Student: This site on shikimate kinase, from an Omnitrophica bacterium, mixes greasy side chains with charged ones. How can a small helical binder cover the first kind without stranding the second?

The target is: MKNIYLIGFMGTGKTTIGKIIAQKCGLRFIETDALIEERERCSIAQIFKEKGEDFFRGLEIKLVKEIALTSDRVVSCGGGLICNQTNLTLLASSGVLICLTASIETIYERTKHYQHRPLLNVENPHQVIQELLVQRKRFYAQAHYTVNTDRISPEAVACEVIRITAAQHT

The starting minibinder is: SSERERRRALAAFAFVLFKDLGQEYEAMDAVRLLLRSGRISPEVRRAAERVLSEGSEEAFEELLRALR

Co-folded model of the target and the binder:
Amino acid sequence: MKNIYLIGFMGTGKTTIGKIIAQKCGLRFIETDALIEERERCSIAQIFKEKGEDFFRGLEIKLVKEIALTSDRVVSCGGGLICNQTNLTLLASSGVLICLTASIETIYERTKHYQHRPLLNVENPHQVIQELLVQRKRFYAQAHYTVNTDRISPEAVACEVIRITAAQHT
Amino acid sequence: SSERERRRALAAFAFVLFKDLGQEYEAMDAVRLLLRSGRISPEVRRAAERVLSEGSEEAFEELLRALR
């Protein structure tokens, strides 16, 4: 079975939905950032601090090349990983690329509980989310399929992805 | 100004992404977006560049104070 690659902005539920798909289909689950942290035996924040962002981007490239040669996996893709065109092209050519979307309001609602810090008392977080999404639009637009996650349970989204990917095998 | 407010909002959201959500690329992307338009004081620029090079909580806090 070709790999299923989940891409999308934070708050769309890639990891949760990816785990459900993997469990339902008997596939292996990979979260790319977690796998890099496990292999490096430190957090991504620590990798940035000690070795820089370019070093971390190199680890992402190496992992994408490795994963593109495999099958039978559901992969939750880190945000930076898919913002590299070579990586995105390799994923799209080796499996089914699914973009999970959510409205700006849904993303805000799913993230607002972390905004209680005193230094984070700023207005108009919707504009910030919009600006970040615009930067990523050209990468998300290259997905084979898009599944909206607004007002749909993670299980219902997982079932839709499974339906889409089953149709690809026919 | 509204540009200072925008930069403050970007920096605050970047800190949440980095510290609380483990989304380091998105956090650095927000800091880069903060730097991309309009005039930026040397203090804000230095603090933002420190965030990009160090990725530390202290650097984020300095950036937020500079945008106060």
């Amino acid at each position: 079975m070709k790999n299923i690659y989940l891409i999308g902005f934070m708050g769309t539920g890639k990891t949760t939905i990816g785990k459900i798909i993997a469990q339902k289909c008997g596939l292996r689950f990979i979260e790319t950032d977690a796998l890099i942290e496990e292999r490096e035996r430190c957090s991504i924040a620590q990798i940035f601090k000690e070795k820089g962002e370019d070093f971390f981007r190199g680890l992402e490239i190496k992992l994408v090349k490795e994963i593109a040669l495999t099958s039978d996996r559901v992969v939750s893709c880190g945000g930076g990983l898919i913002c590299n065109q070579t990586n995105l092209t390799l994923l799209a050519s080796s499996g089914v690329l699914i973009c999970l979307t959510a409205s700006i309001e849904t993303i805000y609602e799913r993230t607002k509980h972390y905004q209680h810090r005193p230094l984070l008392n700023v207005e108009n977080p919707h504009q910030v989310i919009q600006e970040l999404l615009v930067q990523r639009k050209r990468f998300y637009a290259q997905a084979h399929y898009t599944v909206n996650t607004d007002r749909i349970s993670p299980e219902a989204v997982a079932c839709e992805v499974i339906r889409i990917t089953a149709a690809q095998h026919t | 100004s509204s540009e200072r407010e925008r930069r403050r909002a970007l920096a605050a959201f970047a800190f949440v992404l980095f510290k609380d959500l483990g989304q380091e690329y998105e956090a650095m992307d927000a800091v880069r977006l903060l730097l991309r338009s309009g005039r930026i004081s040397p203090e804000v620029r230095r603090a933002a560049e420190r965030v990009l090079s160090e990725g530390s909580e202290e650097a984020f806090e300095e950036l937020l104070r500079a945008l106060r």

Tutor: We can compare substitutions step by step against the reference, the best design so far. All structures and binding effects here are model predictions, and experiments might disagree.

Student: The binder's Asp20 touches target Tyr114 and forms a salt bridge with target Arg117. What does Asp20→Arg do?

Tutor: It is predicted to impair binding, and the binder's placement becomes uncertain. Reversing the charge probably turns attraction to Arg117 into repulsion.

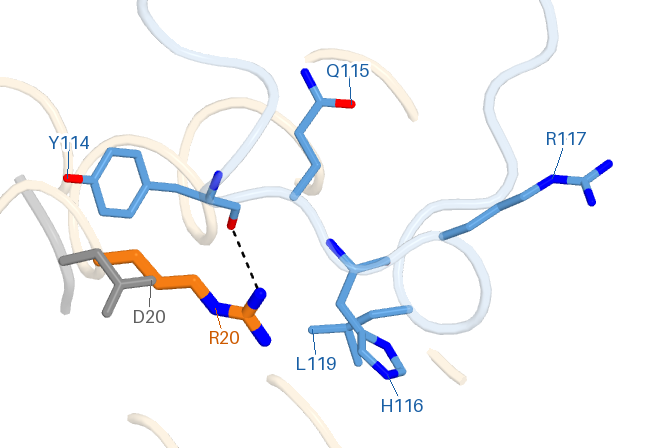
Asp20→Arg near target Tyr114 and Arg117, with the old side chain gray, the new one orange and target residues blue. These views use one predicted model apiece and draw its polar contacts as dashes; the description keeps to bonds found in a majority of the models.

Student: And Arg36→Ser, where the arginine hydrogen-bonds to target Gln135?

Tutor: Predicted binding is about the same. Serine makes no lasting contact, so that hydrogen bond seems dispensable. The reference stays.

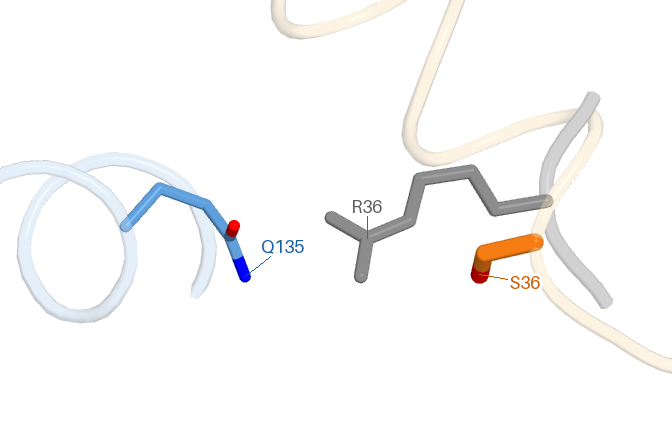
Arg36→Ser near target Gln135.

Student: What about Ala30→Arg with Glu54→Arg? The alanine rests against target Leu132, and the glutamate grazes target Lys49.

Tutor: Together they are predicted to be very harmful, leaving no reliable pose. Arginine could crowd Leu132 or repel Lys49, but this step cannot separate the two.

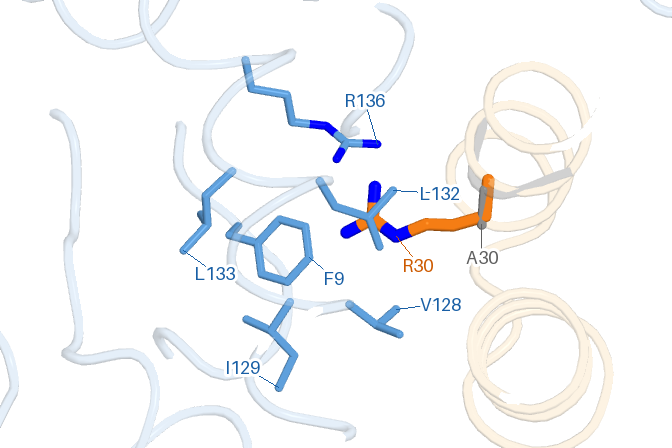
Ala30→Arg laid onto the earlier design's pose, near target Phe9, Leu132 and Arg136.

Student: The binder's Phe13 lies against target Val128, Ile129 and Leu132. How does Phe13→His fare?

Tutor: Predicted binding is weaker, with no dependable placement. A smaller, more polar ring probably suits this greasy patch poorly.

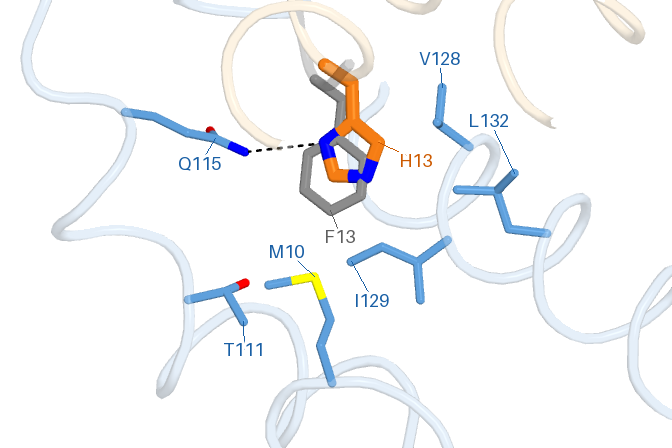
Phe13→His near target Val128, Ile129 and Leu132.

Student: Take Leu17→Tyr, in helix 1, where the leucine meets target Met10.

Tutor: That is predicted to impair binding severely. The pose is unresolved, so I can only infer that the ring is too bulky here.

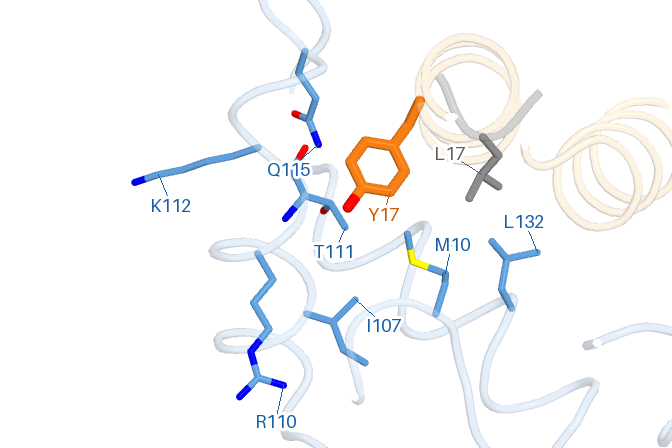
Leu17→Tyr laid onto the earlier design's pose, near target Met10, Ile107 and Thr111.

Student: In helix 2, Glu24 touches target Ile44 and sits close to target Glu37. What comes of Glu24→Tyr?

Tutor: It is predicted to improve binding and enters the reference. Tyrosine covers the target's Ile44, Ala45 and Phe48. The gain plausibly comes from burying greasy surface while removing a repulsion between acids.

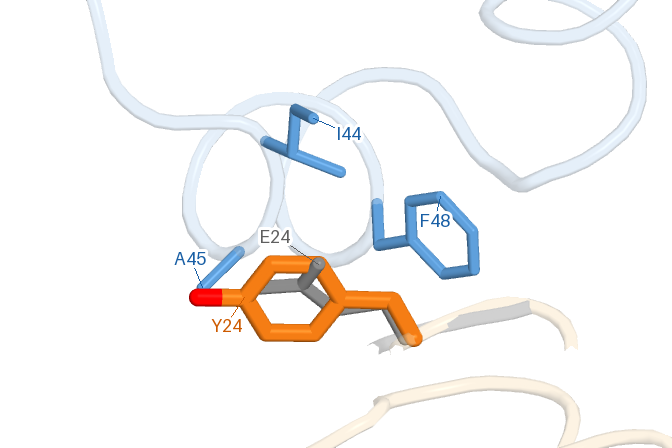
Glu24→Tyr with target Ile44, Ala45 and Phe48.

Student: And Leu33→Met, where leucine lies along target Glu131 and Gln135?

Tutor: The swap is predicted to be harmless, but is not adopted. Methionine keeps both neighbors and reaches target Leu132, while the binder's Arg36 loses its hydrogen bond. The two side chains apparently serve equally well.

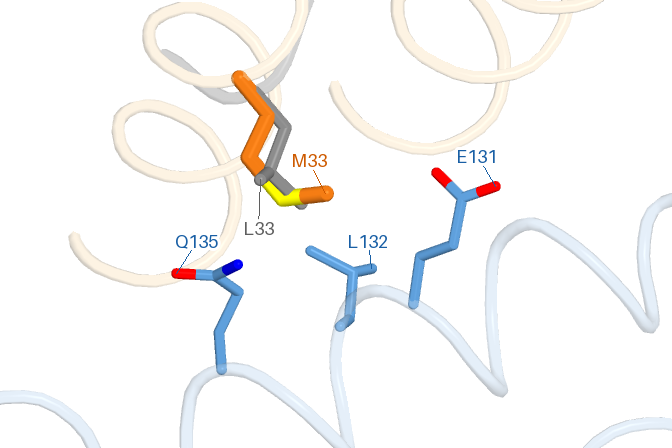
Leu33→Met with target Glu131, Leu132 and Gln135.

Student: Suppose we combine Phe13→Tyr and Leu17→Ile. Here the phenylalanine touches target Thr111, Val128, Ile129 and Leu132, and the leucine touches target Met10.

Tutor: Predicted binding hardly changes, so neither is kept. Tyrosine retains the greasy contacts, adds Met10 and hydrogen-bonds to Thr111, while isoleucine still meets Met10. Both roughly preserve size and character, which may explain the tolerance.

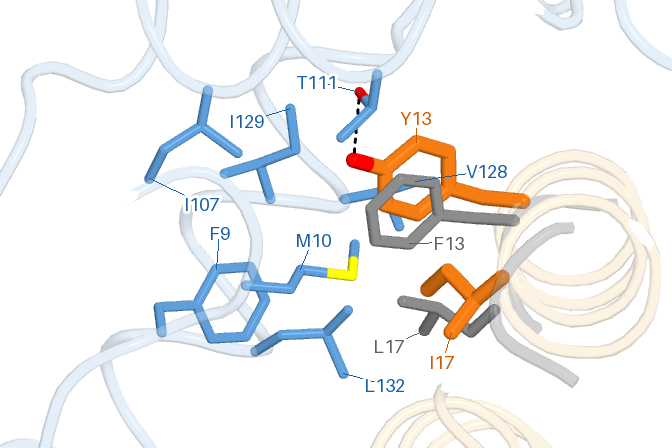
Phe13→Tyr and Leu17→Ile near target Met10, Thr111, Val128, Ile129 and Leu132.

Student: What of Val16→His with Gln23→Glu? The valine contacts target Tyr114 and Leu120, and the glutamine, in a loop, contacts target Met10.

Tutor: The pair is predicted to be neutral, and the reference stands. Histidine keeps Tyr114 and hydrogen-bonds to the target's Thr111 backbone, and glutamate stays by Met10. Other contacts disappear, including binder Leu21's with Met10, so gains and losses may cancel.

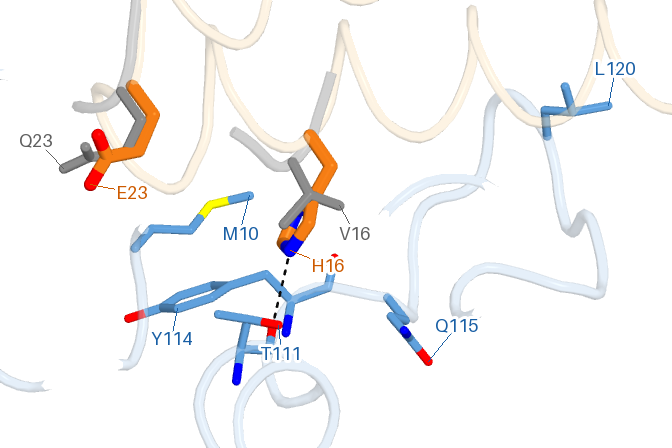
Val16→His and Gln23→Glu near target Met10, Thr111 and Tyr114.

Student: Now Val16→Ala with Asp29→Gly. The valine has those same neighbors, and the aspartate forms a salt bridge with target Arg136.

Tutor: Predicted binding weakens, and the pose becomes doubtful. Lost packing, the lost bridge or glycine loosening helix 2 could each be responsible.

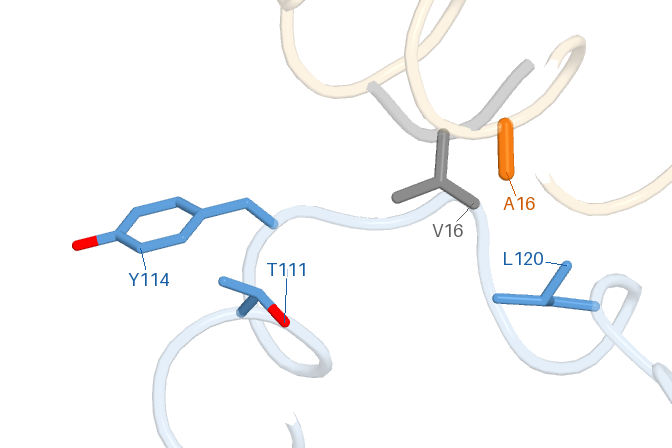
Val16→Ala near target Thr111, Tyr114 and Leu120.

Student: And Val16→Ser alone, at that spot beside target Tyr114 and Leu120?

Tutor: It is predicted to be harmful. Serine touches target Pro118 in place of both. Given the histidine and alanine variants, I infer that the position needs some bulk, though not necessarily a purely greasy group.

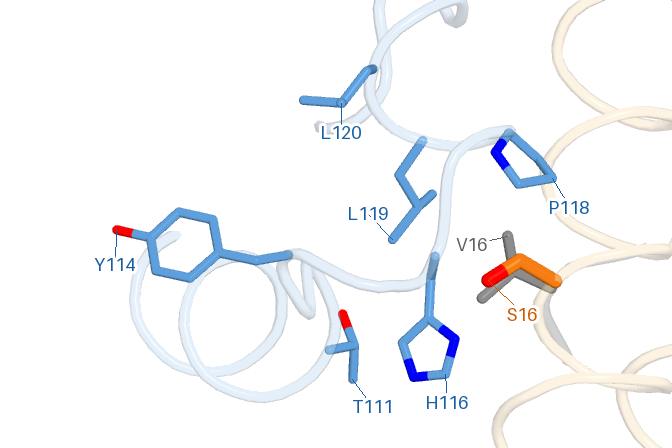
Val16→Ser near target Tyr114, Pro118 and Leu120.

Student: Consider Ala12→Ser with Tyr25→Ser. The alanine touches target Leu120, and the tyrosine lies against target Arg57, Gly79, Gly80, Cys83 and Arg136.

Tutor: Predicted binding is stronger, and both join the reference. The binder's Ser12 only brushes target Val122, while its Ser25 hydrogen-bonds to Arg136 and the Gly80 backbone. A small hydroxyl group may suit that polar hollow better than a ring, although neither substitution is tested alone.

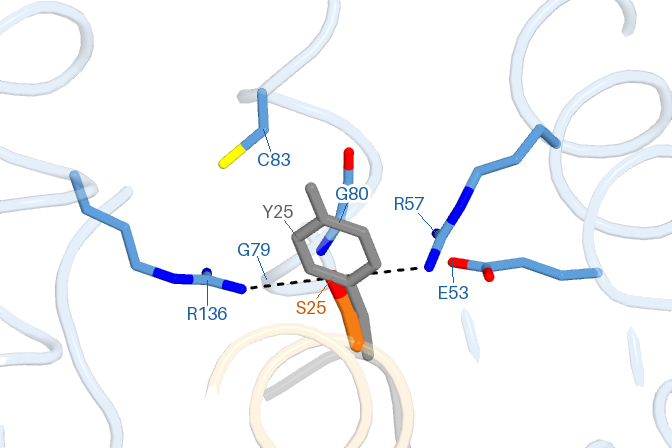
Tyr25→Ser near target Arg57, Gly80 and Arg136.

Student: The binder's Arg32 makes a salt bridge with target Glu53. What happens with Arg32→Phe?

Tutor: This is predicted to impair binding. Phenylalanine finds no stable partner, so the bridge is apparently lost with nothing in return.

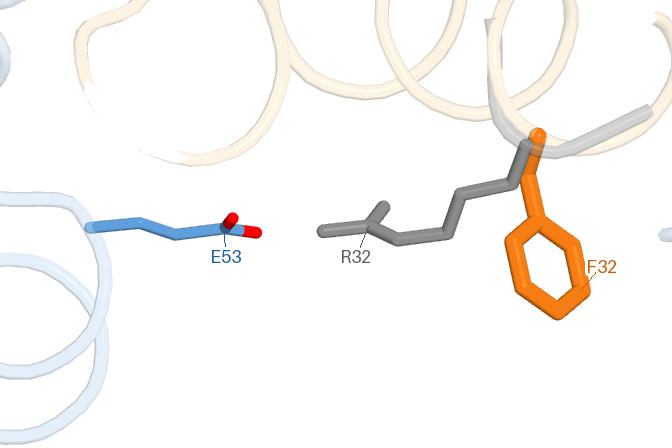
Arg32→Phe near target Glu53.

Student: How about Arg7→Trp with Phe13→Tyr? The arginine has no persistent target contact, while the phenylalanine now meets target Val122, Val128, Ile129 and Leu132.

Tutor: The combination is predicted to be helpful and is carried forward. Tryptophan makes no lasting contact either, but tyrosine adds target Met10. The binder's Arg8 also gains a salt bridge with target Glu123, and its Leu21 regains Met10. Tyrosine came without a gain in the earlier pair, so the credit remains unassigned.

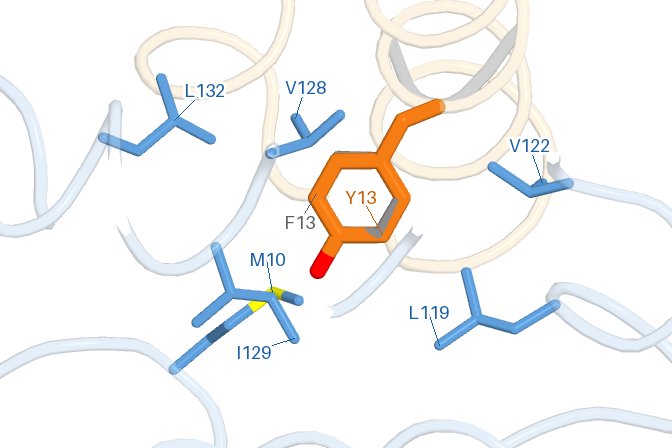
Phe13→Tyr with target Met10, Val122, Val128, Ile129 and Leu132.

Student: What does Gly55→Ser do? That loop glycine scarcely reaches target Ala45.

Tutor: It is predicted to improve binding, so the reference takes it. Serine rests against target Phe48 and may steady the loop. However, the binder's Met28 loses Phe48 and its Tyr13 loses target Leu132, so contacts alone do not settle the reason.

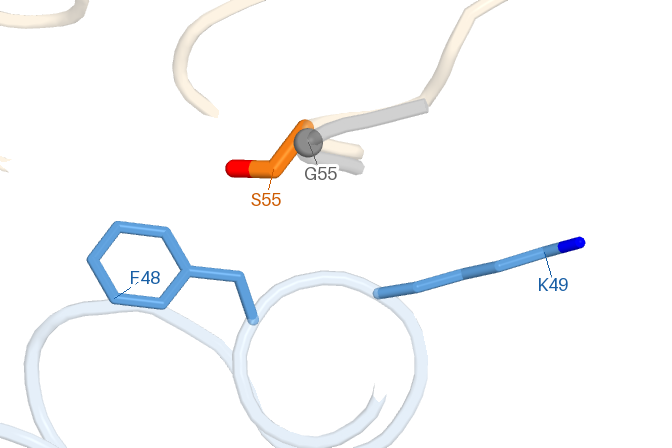
Gly55→Ser near target Phe48 and Lys49.

Student: And Leu33→Ile, again beside target Glu131 and Gln135?

Tutor: Predicted binding is essentially unchanged, and leucine stays. Isoleucine keeps both contacts. As with methionine, a medium-sized greasy side chain seems sufficient.

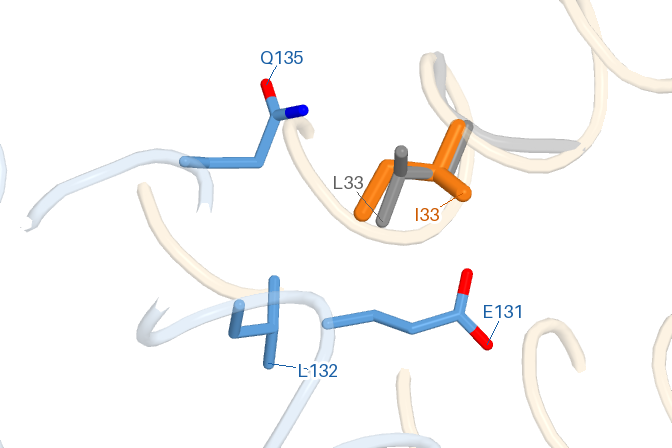
Leu33→Ile near target Glu131, Leu132 and Gln135.

Student: The binder's Leu10 touches target Val128. What about Leu10→Phe?

Tutor: Stronger binding is predicted, and the substitution is kept. The ring holds Val128 and extends to target Glu131, probably covering more of that helix.

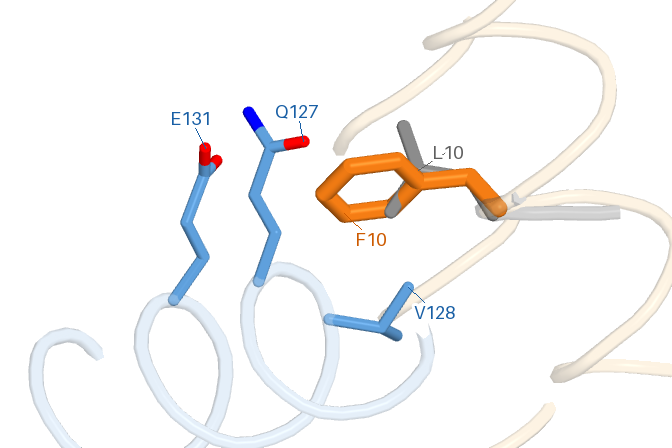
Leu10→Phe near target Gln127, Val128 and Glu131.

Student: Which design comes out best overall?

Tutor: The one carrying Arg7→Trp, Leu10→Phe, Ala12→Ser, Phe13→Tyr, Glu24→Tyr, Tyr25→Ser and Gly55→Ser. Its predicted binding is much stronger than the starting design's, and its interface is modelled with confidence.

Its sequence is: SSERERWRAFASYAFVLFKDLGQYSEAMDAVRLLLRSGRISPEVRRAAERVLSESSEEAFEELLRALR

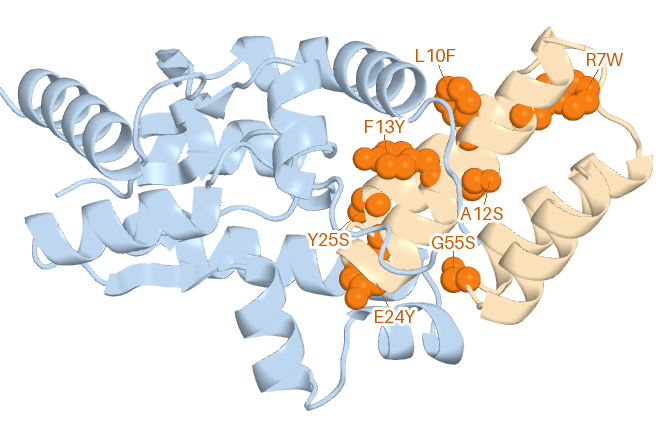
The final complex, with the target pale blue, the binder pale orange and side chains that differ from the start as orange spheres.

Student: So what does this target want from a binder?

Tutor: The predictions favor aromatic rings on its greasy patches: binder Phe10 and Tyr13 around target Val128, and binder Tyr24 over target Ile44, Ala45 and Phe48. Nearby, they favor moderate bulk at binder position 16, a leucine-sized group at 17 against target Met10, and serine at 55 beside Phe48. Serine also fits at binder position 25, hydrogen-bonding to target Arg57 in the final model, though its benefit is seen only alongside Ser12.

Opposite charges complete the interface, with binder Arg32 facing target Glu53, and binder Glu26 and Asp29 facing target Arg136. Binder positions 33 and 36 look forgiving.

On the binder, the predictions argue against arginine at 20, histidine at 13, serine at 16, tyrosine at 17 and phenylalanine at 32. They also disfavor arginines at 30 and 54 together, and alanine at 16 combined with glycine at 29.